# Substitutions in a minibinder against an Atribacteria peptidase M24 domain-containing protein

The target is a peptidase M24 domain-containing protein from an Atribacteria bacterium.

Target sequence: MVVTCAERYGLIVNLSRLVHFGEIAEELMDKLRAVAKVDASFITNTRPGKKVVDIFQEGIRTYGEVGYPGEWKLHHQGGATGYEARDYIATSKINEVVQPNQAFAWNPSIKGVKSEDTIIVNETENEIITDDPEWPKVEVEYNGEKISRPGILVEG

Starting binder sequence: DSKKFKEVIKKELKNFRKIIKNLKAIKKLVKDDDDKDSDFDPKYPMFQIVYRIRIDEDDDDDIDVEPKLTIKILDPDKKLIIELELDF

Predicted structure:
Amino acid sequence: MVVTCAERYGLIVNLSRLVHFGEIAEELMDKLRAVAKVDASFITNTRPGKKVVDIFQEGIRTYGEVGYPGEWKLHHQGGATGYEARDYIATSKINEVVQPNQAFAWNPSIKGVKSEDTIIVNETENEIITDDPEWPKVEVEYNGEKISRPGILVEG
Amino acid sequence: DSKKFKEVIKKELKNFRKIIKNLKAIKKLVKDDDDKDSDFDPKYPMFQIVYRIRIDEDDDDDIDVEPKLTIKILDPDKKLIIELELDF
């Protein structure tokens, strides 16, 4: 019997959700829209053949665009997730190219909020495998396209 | 292969939603811990809930699922008050 990663197929799936009790200040909603736009830039650009370093750098630029140019330094931004001997985090020095059927979990953060789902990259589009259609969403625009990301569930 | 994992993920997302519905119990626990000093009322806490699911499959289609839940509770200044880890 050959013992390979194919025999012990595995995946680590990540998601994050936010719940707030009581009224949400507009400042917090602004942060949420900002981090959601950073996440949208990551997800949109994660396509087969793209260099992960380029995706990372576009996310960094998006942090600046939304008004939080230093926040990316406080956390890693995510990267490929899987079972294989090599899971990697996107950095300015990463030398990886996105492959079809690869899983990614991006997790940009701004103090108080974050946006994180796991996607599967395929030849035509990304599939957000952790999406919950009943969760509240925020809509952001990235490169002229409207993209929905998980919002904050408000409880009384 | 990927179909099996998607079905497992769907099941775990349902479990995650049940946990979310029980967050009121967790909020009450935080409130009870605050009875010692001030009238701290967590009416503005933010819960960041991180769900991590490790899914393994061997050749016999045995699927092992190891969910892990991290709940971070933040005050209005977005400072961490409490971090809870739950293994299922």

All structures and outcomes here are a model's predictions, not laboratory measurements.

## Isoleucine 55 to leucine

Changing binder isoleucine 55 to leucine leaves the predicted likelihood of binding about the same. Both residues, in the binder's first strand, form a backbone hydrogen bond with target Leu11, which needs no particular side chain. The starting design is kept.

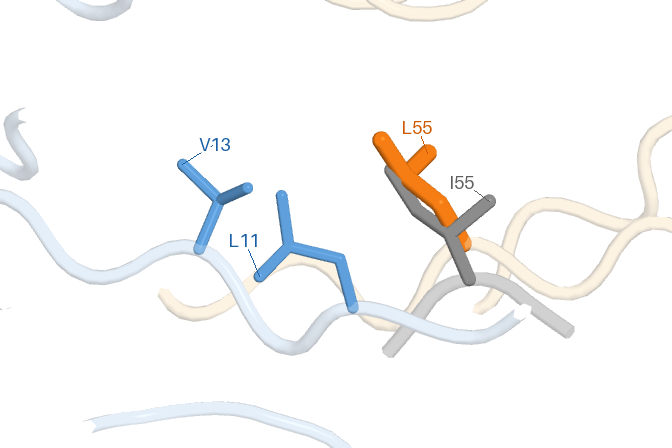
Isoleucine 55 to leucine beside target Leu11 and Val13, with the old side chain gray, the new one orange and target residues blue. Dashes in these pictures mark polar contacts in a single prediction; the text follows the consensus of the predictions, so the two can differ.

## Lysine 78 to alanine

With lysine 78 changed to alanine, the binder is more likely to bind, by the model. This loop residue trades contact with target Leu28 and Gly112 for contact with Lys111. Removing a long, positive side chain near a target lysine may be what helps. This becomes the best design so far.

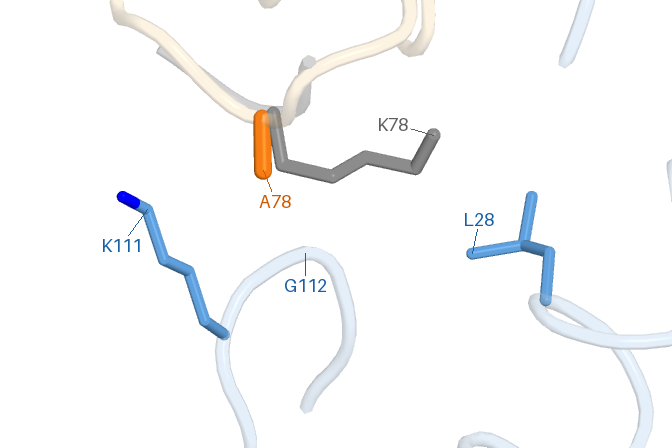
Lysine 78 to alanine, with target Leu28, Lys111 and Gly112.

## Leucine 74 to histidine

Leucine 74 to histidine lowers the modelled chance of binding and is discarded. Leucine, in the second strand, grazes target Gly112, whereas histidine makes no lasting target contact. Binder Pro45 also loses its backbone hydrogen bond with target Phe21, so the polar ring may unsettle the binder's own packing.

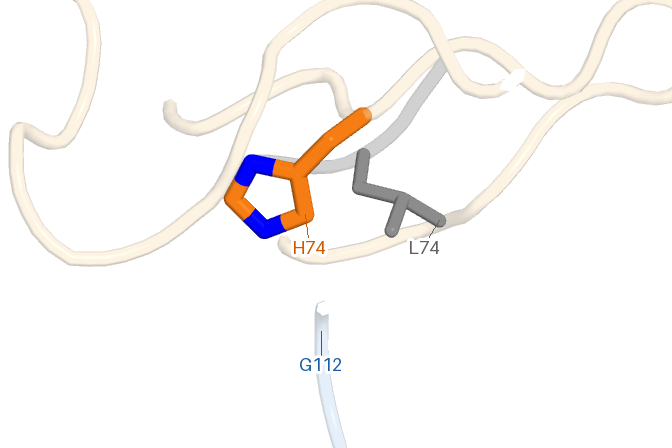
Leucine 74 to histidine, with target Gly112.

## Leucine 23 to serine

The model finds the leucine 23 to serine variant far less likely to bind. Leucine reaches from the first helix to target Val19 and Phe21, and serine loses both contacts. It is probably too small and polar to cover this hydrophobic patch. Leu23 stays.

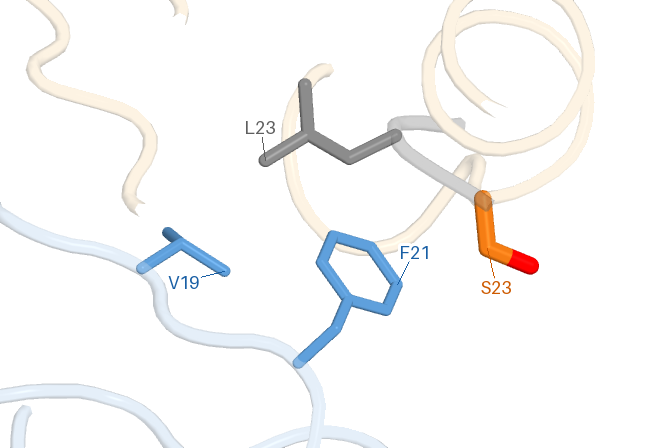
Leucine 23 to serine, with target Val19 and Phe21.

## Arginine 54 to tryptophan

Replacing arginine 54 with tryptophan makes predicted binding less likely, and the variant is dropped. Both first-strand side chains touch target Ile12, but tryptophan exchanges a hydrogen bond to the target Tyr83 backbone for contact with Arg8. Binder Phe16 and Pro45 also lose interactions, suggesting that the bulky ring shifts the fit.

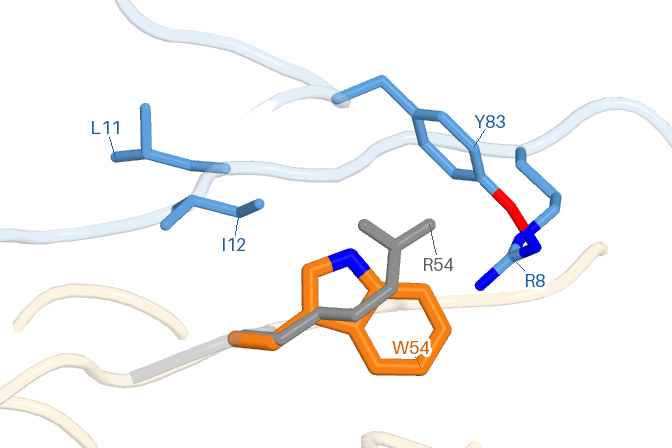
Arginine 54 to tryptophan, with target Arg8, Leu11, Ile12 and Tyr83.

## Methionine 46 to valine and isoleucine 49 to tyrosine

Together, methionine 46 to valine and isoleucine 49 to tyrosine leave the binder much less likely to bind, by the model. Methionine spans target Leu18, His20, Leu28 and Ile152, while the shorter valine reaches only Leu28. Tyrosine keeps isoleucine's backbone bond to target Arg17 and contact with Val19. Lost packing at position 46 is a plausible cause, but neither first-strand substitution is tested alone. Neither is retained.

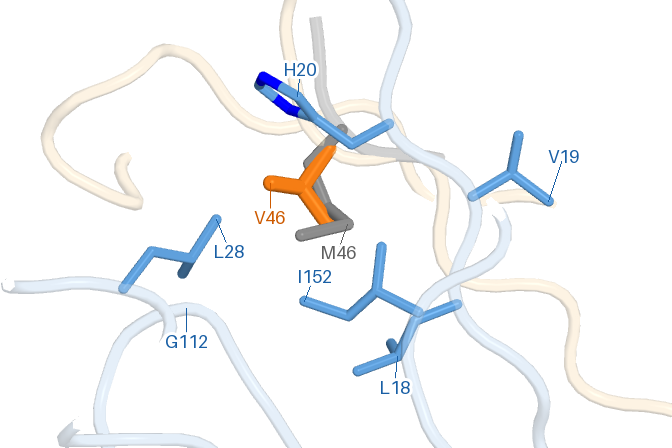
Methionine 46 to valine, with target Leu18, Val19, His20, Leu28, Gly112 and Ile152.

## Isoleucine 55 to methionine

Isoleucine 55 to methionine is about as likely to bind as the best design so far, by the model. Methionine preserves the backbone bond and adds side-chain contact with target Leu11 and Val13. The loss of a salt bridge between binder Asp56 and target Arg8 may offset this. Ile55 remains.

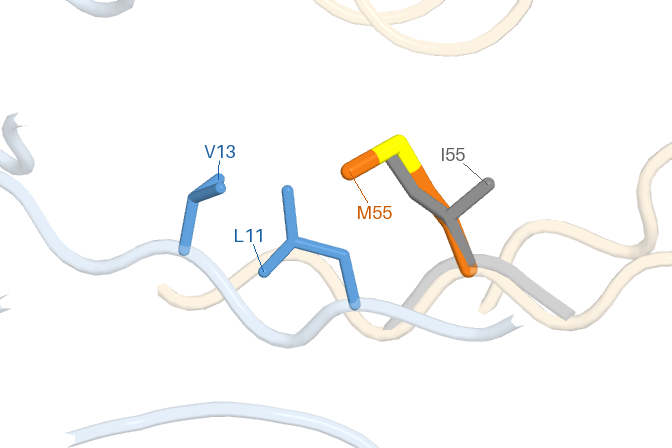
Isoleucine 55 to methionine, with target Leu11 and Val13.

## Arginine 52 to tyrosine

When arginine 52 becomes tyrosine, the predicted chance of binding falls sharply. This first-strand position still meets target Ile12 and Ala85 and no longer puts a positive charge near Arg86, but its hydrogen bond to Asn14 disappears. Binder Leu13 and Phe16 also leave target Leu15, so the rigid ring may disturb the helix's seating. Arginine is kept.

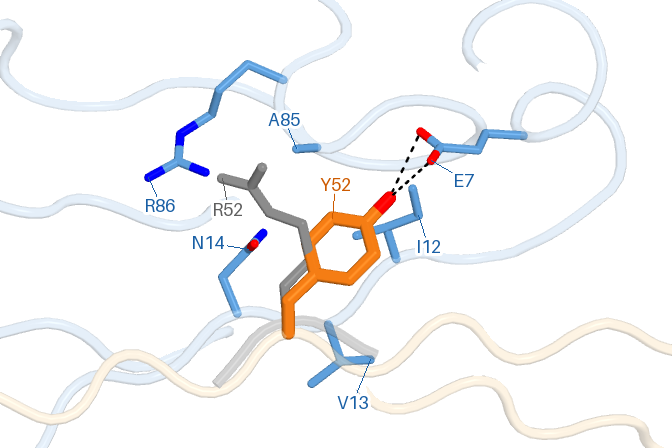
Arginine 52 to tyrosine, with target Glu7, Ile12, Val13, Asn14, Ala85 and Arg86.

## Aspartate 1 to glutamate and isoleucine 9 to methionine

Combining aspartate 1 to glutamate with isoleucine 9 to methionine gives a variant the model considers less likely to bind. Glutamate reaches target Tyr9, where aspartate has no stable contact. In the first helix, methionine keeps target Val13 but trades Ile129 for Thr130, while binder Phe5 and Leu13 lose contacts. The substitutions' effects cannot be separated, and both are discarded.

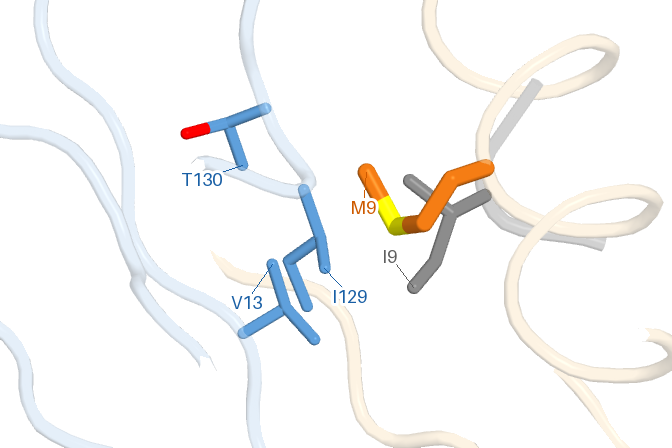
Isoleucine 9 to methionine, with target Val13, Ile129 and Thr130.

## Glutamate 57 to alanine

Glutamate 57 to alanine makes little difference to the predicted chance of binding and is not adopted. This first-strand residue keeps its backbone bond to target Tyr9, and alanine also rests against that tyrosine. The acidic side chain appears dispensable.

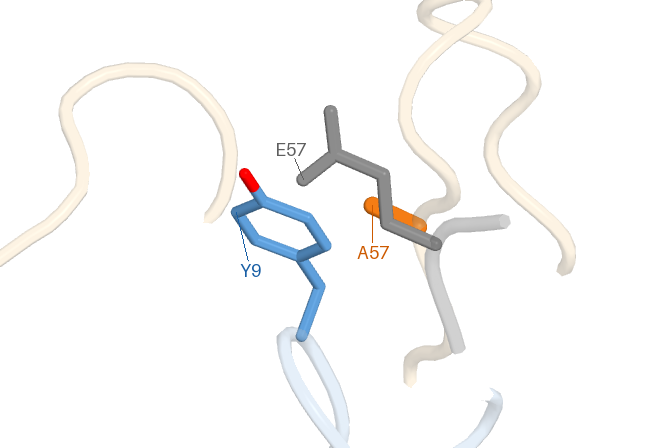
Glutamate 57 to alanine, with target Tyr9.

## Aspartate 1 to histidine

By the model, changing aspartate 1 to histidine makes the binder more likely to bind. The previously unengaged N-terminal residue now brushes target Tyr9. A ring may suit that aromatic neighbor, although so light a contact hardly explains the gain. His1 joins Ala78 in the best design so far.

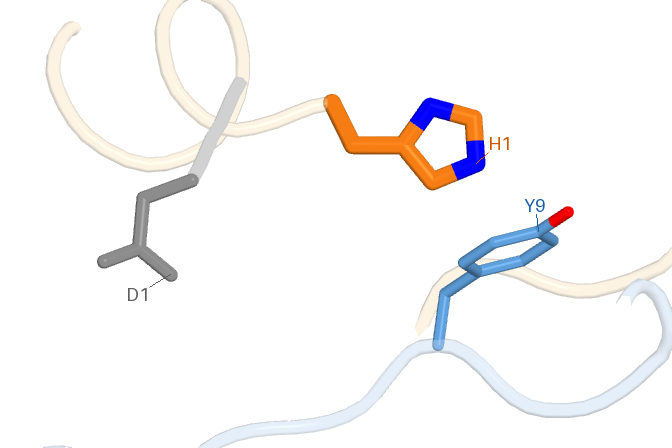
Aspartate 1 to histidine near target Tyr9, with the old binder laid onto the new pose.

## Histidine 1 to phenylalanine and valine 50 to aspartate

Pairing histidine 1 to phenylalanine with valine 50 to aspartate leaves the modelled likelihood of binding essentially unchanged. Phenylalanine moves from target Tyr9 to the hydrophobic Leu11, Ile120 and Ile129. Valine only skims the target from the first strand, whereas aspartate forms a hydrogen bond with target Ser16 and a salt bridge with Lys114. It also sits near the like-charged Glu116, and binder Gln48 loses its bond to target Gly112. Gains and costs may cancel, and neither substitution is kept.

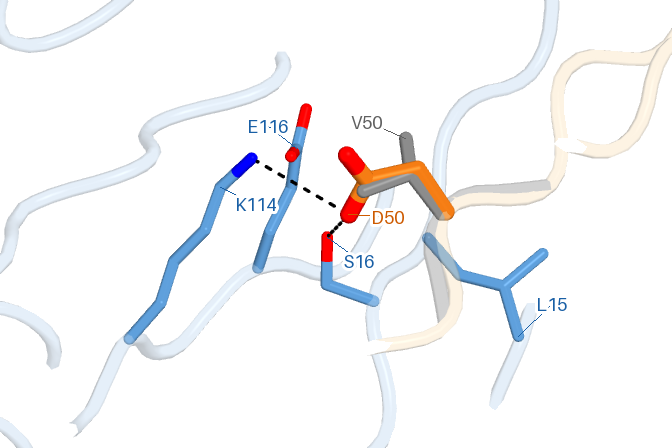
Valine 50 to aspartate, with target Leu15, Ser16, Lys114 and Glu116.

## Aspartate 59 to glutamate

The aspartate 59 to glutamate variant is about equally likely to bind, by the model. Either acidic loop residue makes only glancing contact with target Glu7, so the extra length probably alters little. Asp59 stays.

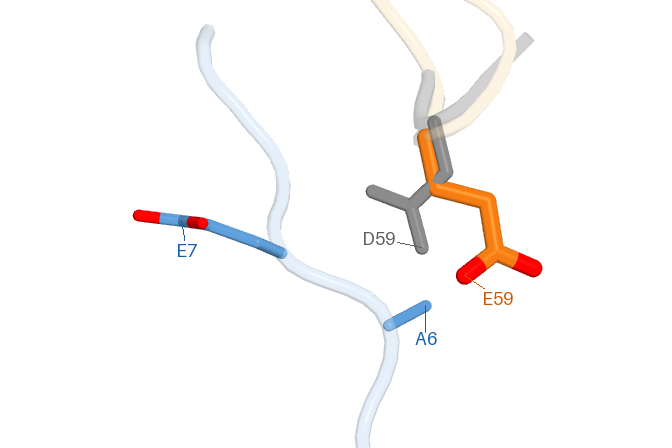
Aspartate 59 to glutamate, with target Ala6 and Glu7.

## Tyrosine 51 to histidine

Tyrosine 51 to histidine reduces the predicted likelihood of binding and is set aside. The first-strand residue keeps both its backbone bond and its packing with target Leu15, but binder Phe16 loses contact with that leucine. The smaller, more polar ring may support this hydrophobic cluster less well.

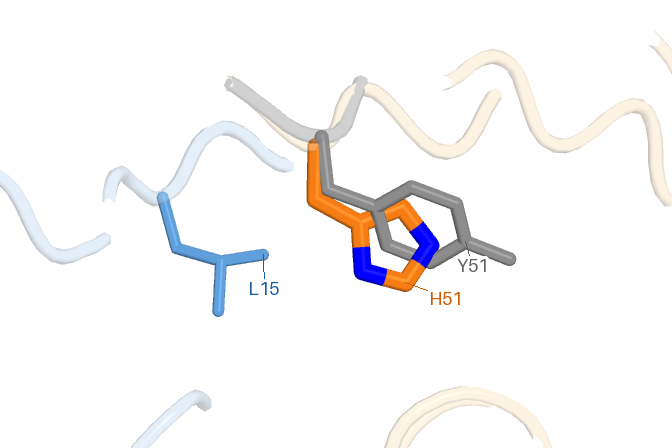
Tyrosine 51 to histidine, with target Leu15.

## Isoleucine 53 to arginine

Substituting arginine for isoleucine 53 makes binding far less likely, by the model. Isoleucine, in the first strand, pairs with the backbone of target Val13 and lies against its side chain. With arginine, the binder cannot be placed reliably, perhaps because a long, charged group does not fit this hydrophobic site. Ile53 is retained.

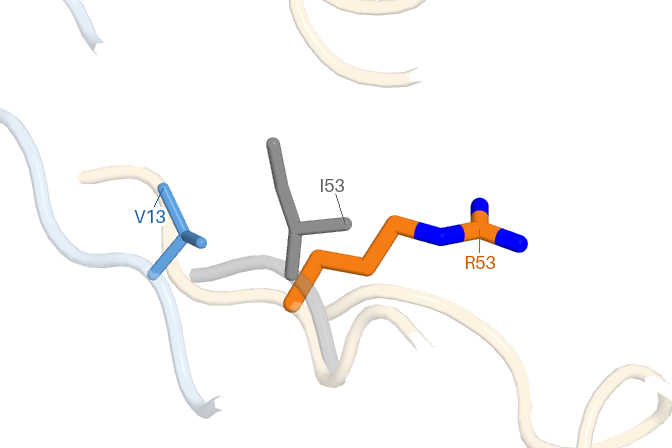
Isoleucine 53 to arginine, with target Val13.

## Phenylalanine 16 to proline

With phenylalanine 16 changed to proline, the model rates binding much less likely. Contacts with target Leu15 and Arg17 vanish, and binder Ile20 shifts from target Val19 and Trp135 to Leu153 and Glu155. Proline removes the aromatic surface and, lacking a backbone NH, probably distorts the first helix. Phe16 remains.

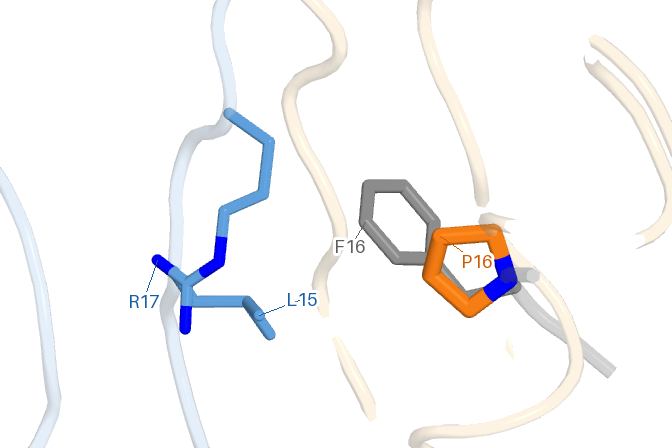
Phenylalanine 16 to proline, with target Leu15 and Arg17.

## Leucine 23 to phenylalanine and isoleucine 55 to glutamine

A variant carrying leucine 23 to phenylalanine and isoleucine 55 to glutamine is far less likely to bind, by the model, and is dropped. Its placement is too uncertain to assign contacts. Phenylalanine may crowd target Val19 and Phe21, where leucine fits, or polar glutamine may suit the surroundings of target Leu11 poorly. Either or both could be responsible.

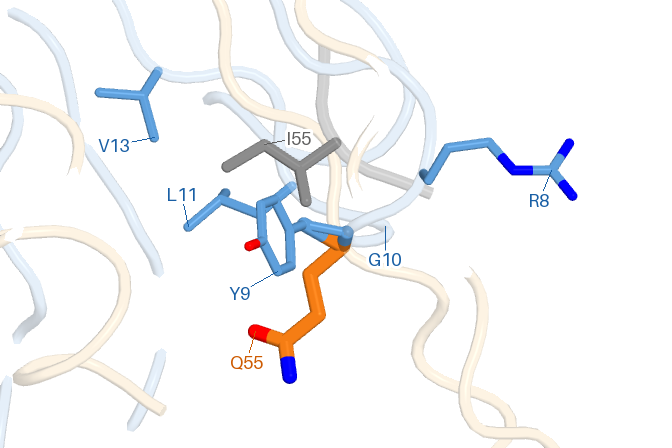
Isoleucine 55 to glutamine, with target Arg8, Tyr9, Gly10, Leu11 and Val13.

## Tyrosine 44 to asparagine and arginine 54 to glutamate

Tyrosine 44 to asparagine, together with arginine 54 to glutamate, raises the predicted chance of binding. In the loop before the first strand, asparagine gives up contact with target Gly22 but stays against His20 and hydrogen-bonds to it through the binder backbone. Glutamate loses the bond to target Tyr83 and only grazes Leu11 and Ile12. Binder Phe5 gains contact with target Tyr83, while binder Arg52 loses its bond to target Asn14, so that bond is apparently not essential. Neither substitution can be credited alone, and both are carried forward.

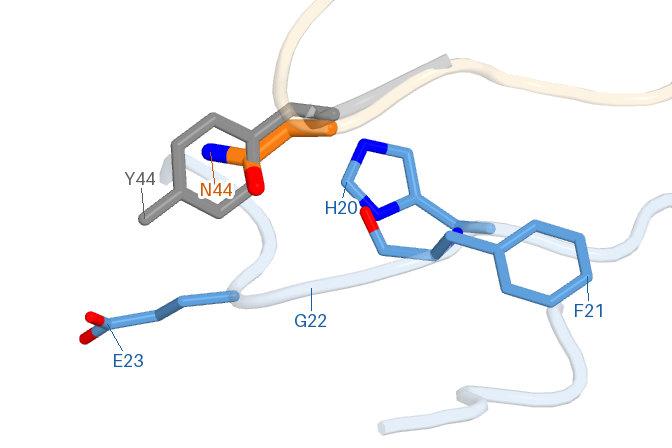
Tyrosine 44 to asparagine, with target His20, Phe21, Gly22 and Glu23.

## The final design and what the target favors

The best design overall carries His1, Asn44, Glu54 and Ala78. By the model, it is far more likely to bind than the starting design, and its interface is predicted with confidence.

Final binder sequence: HSKKFKEVIKKELKNFRKIIKNLKAIKKLVKDDDDKDSDFDPKNPMFQIVYRIEIDEDDDDDIDVEPKLTIKILDPDAKLIIELELDF

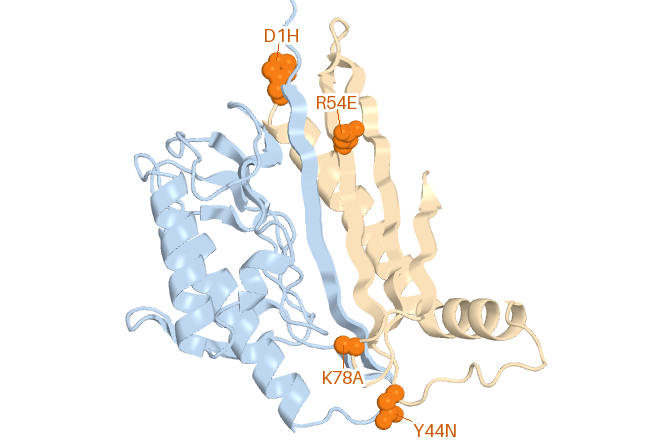
The final complex, with the target pale blue, the binder pale orange and side chains that differ from the start as orange spheres.

The predictions favor a binder strand whose backbone pairs with the target from Tyr9 to Phe21, through binder positions 45, 47, 49, 51, 53, 55 and 57. Along it, they favor hydrophobic Ile53 against target Val13, aromatic Tyr51 against Leu15, arginine over tyrosine at 52, and probably the long Met46 near target Leu18 and Ile152. Position 55 tolerates leucine or methionine, and 57 tolerates alanine.

Beside the strand, the predictions favor an intact helix with hydrophobic Phe16 against target Leu15 and Arg17, and Leu23 against Val19. Binder Lys6 and Arg17 add salt bridges to target Glu127 and Asp132, though neither is tested. At the edges, the model prefers histidine at 1, leucine at 74, small, neutral alanine at 78, and Asn44 with Glu54.

The predictions argue against polar or charged residues in the hydrophobic core of the interface, proline at helix position 16, and bulky rings at 52 or 54. Additional contacts alone do not reliably make predicted binding more likely.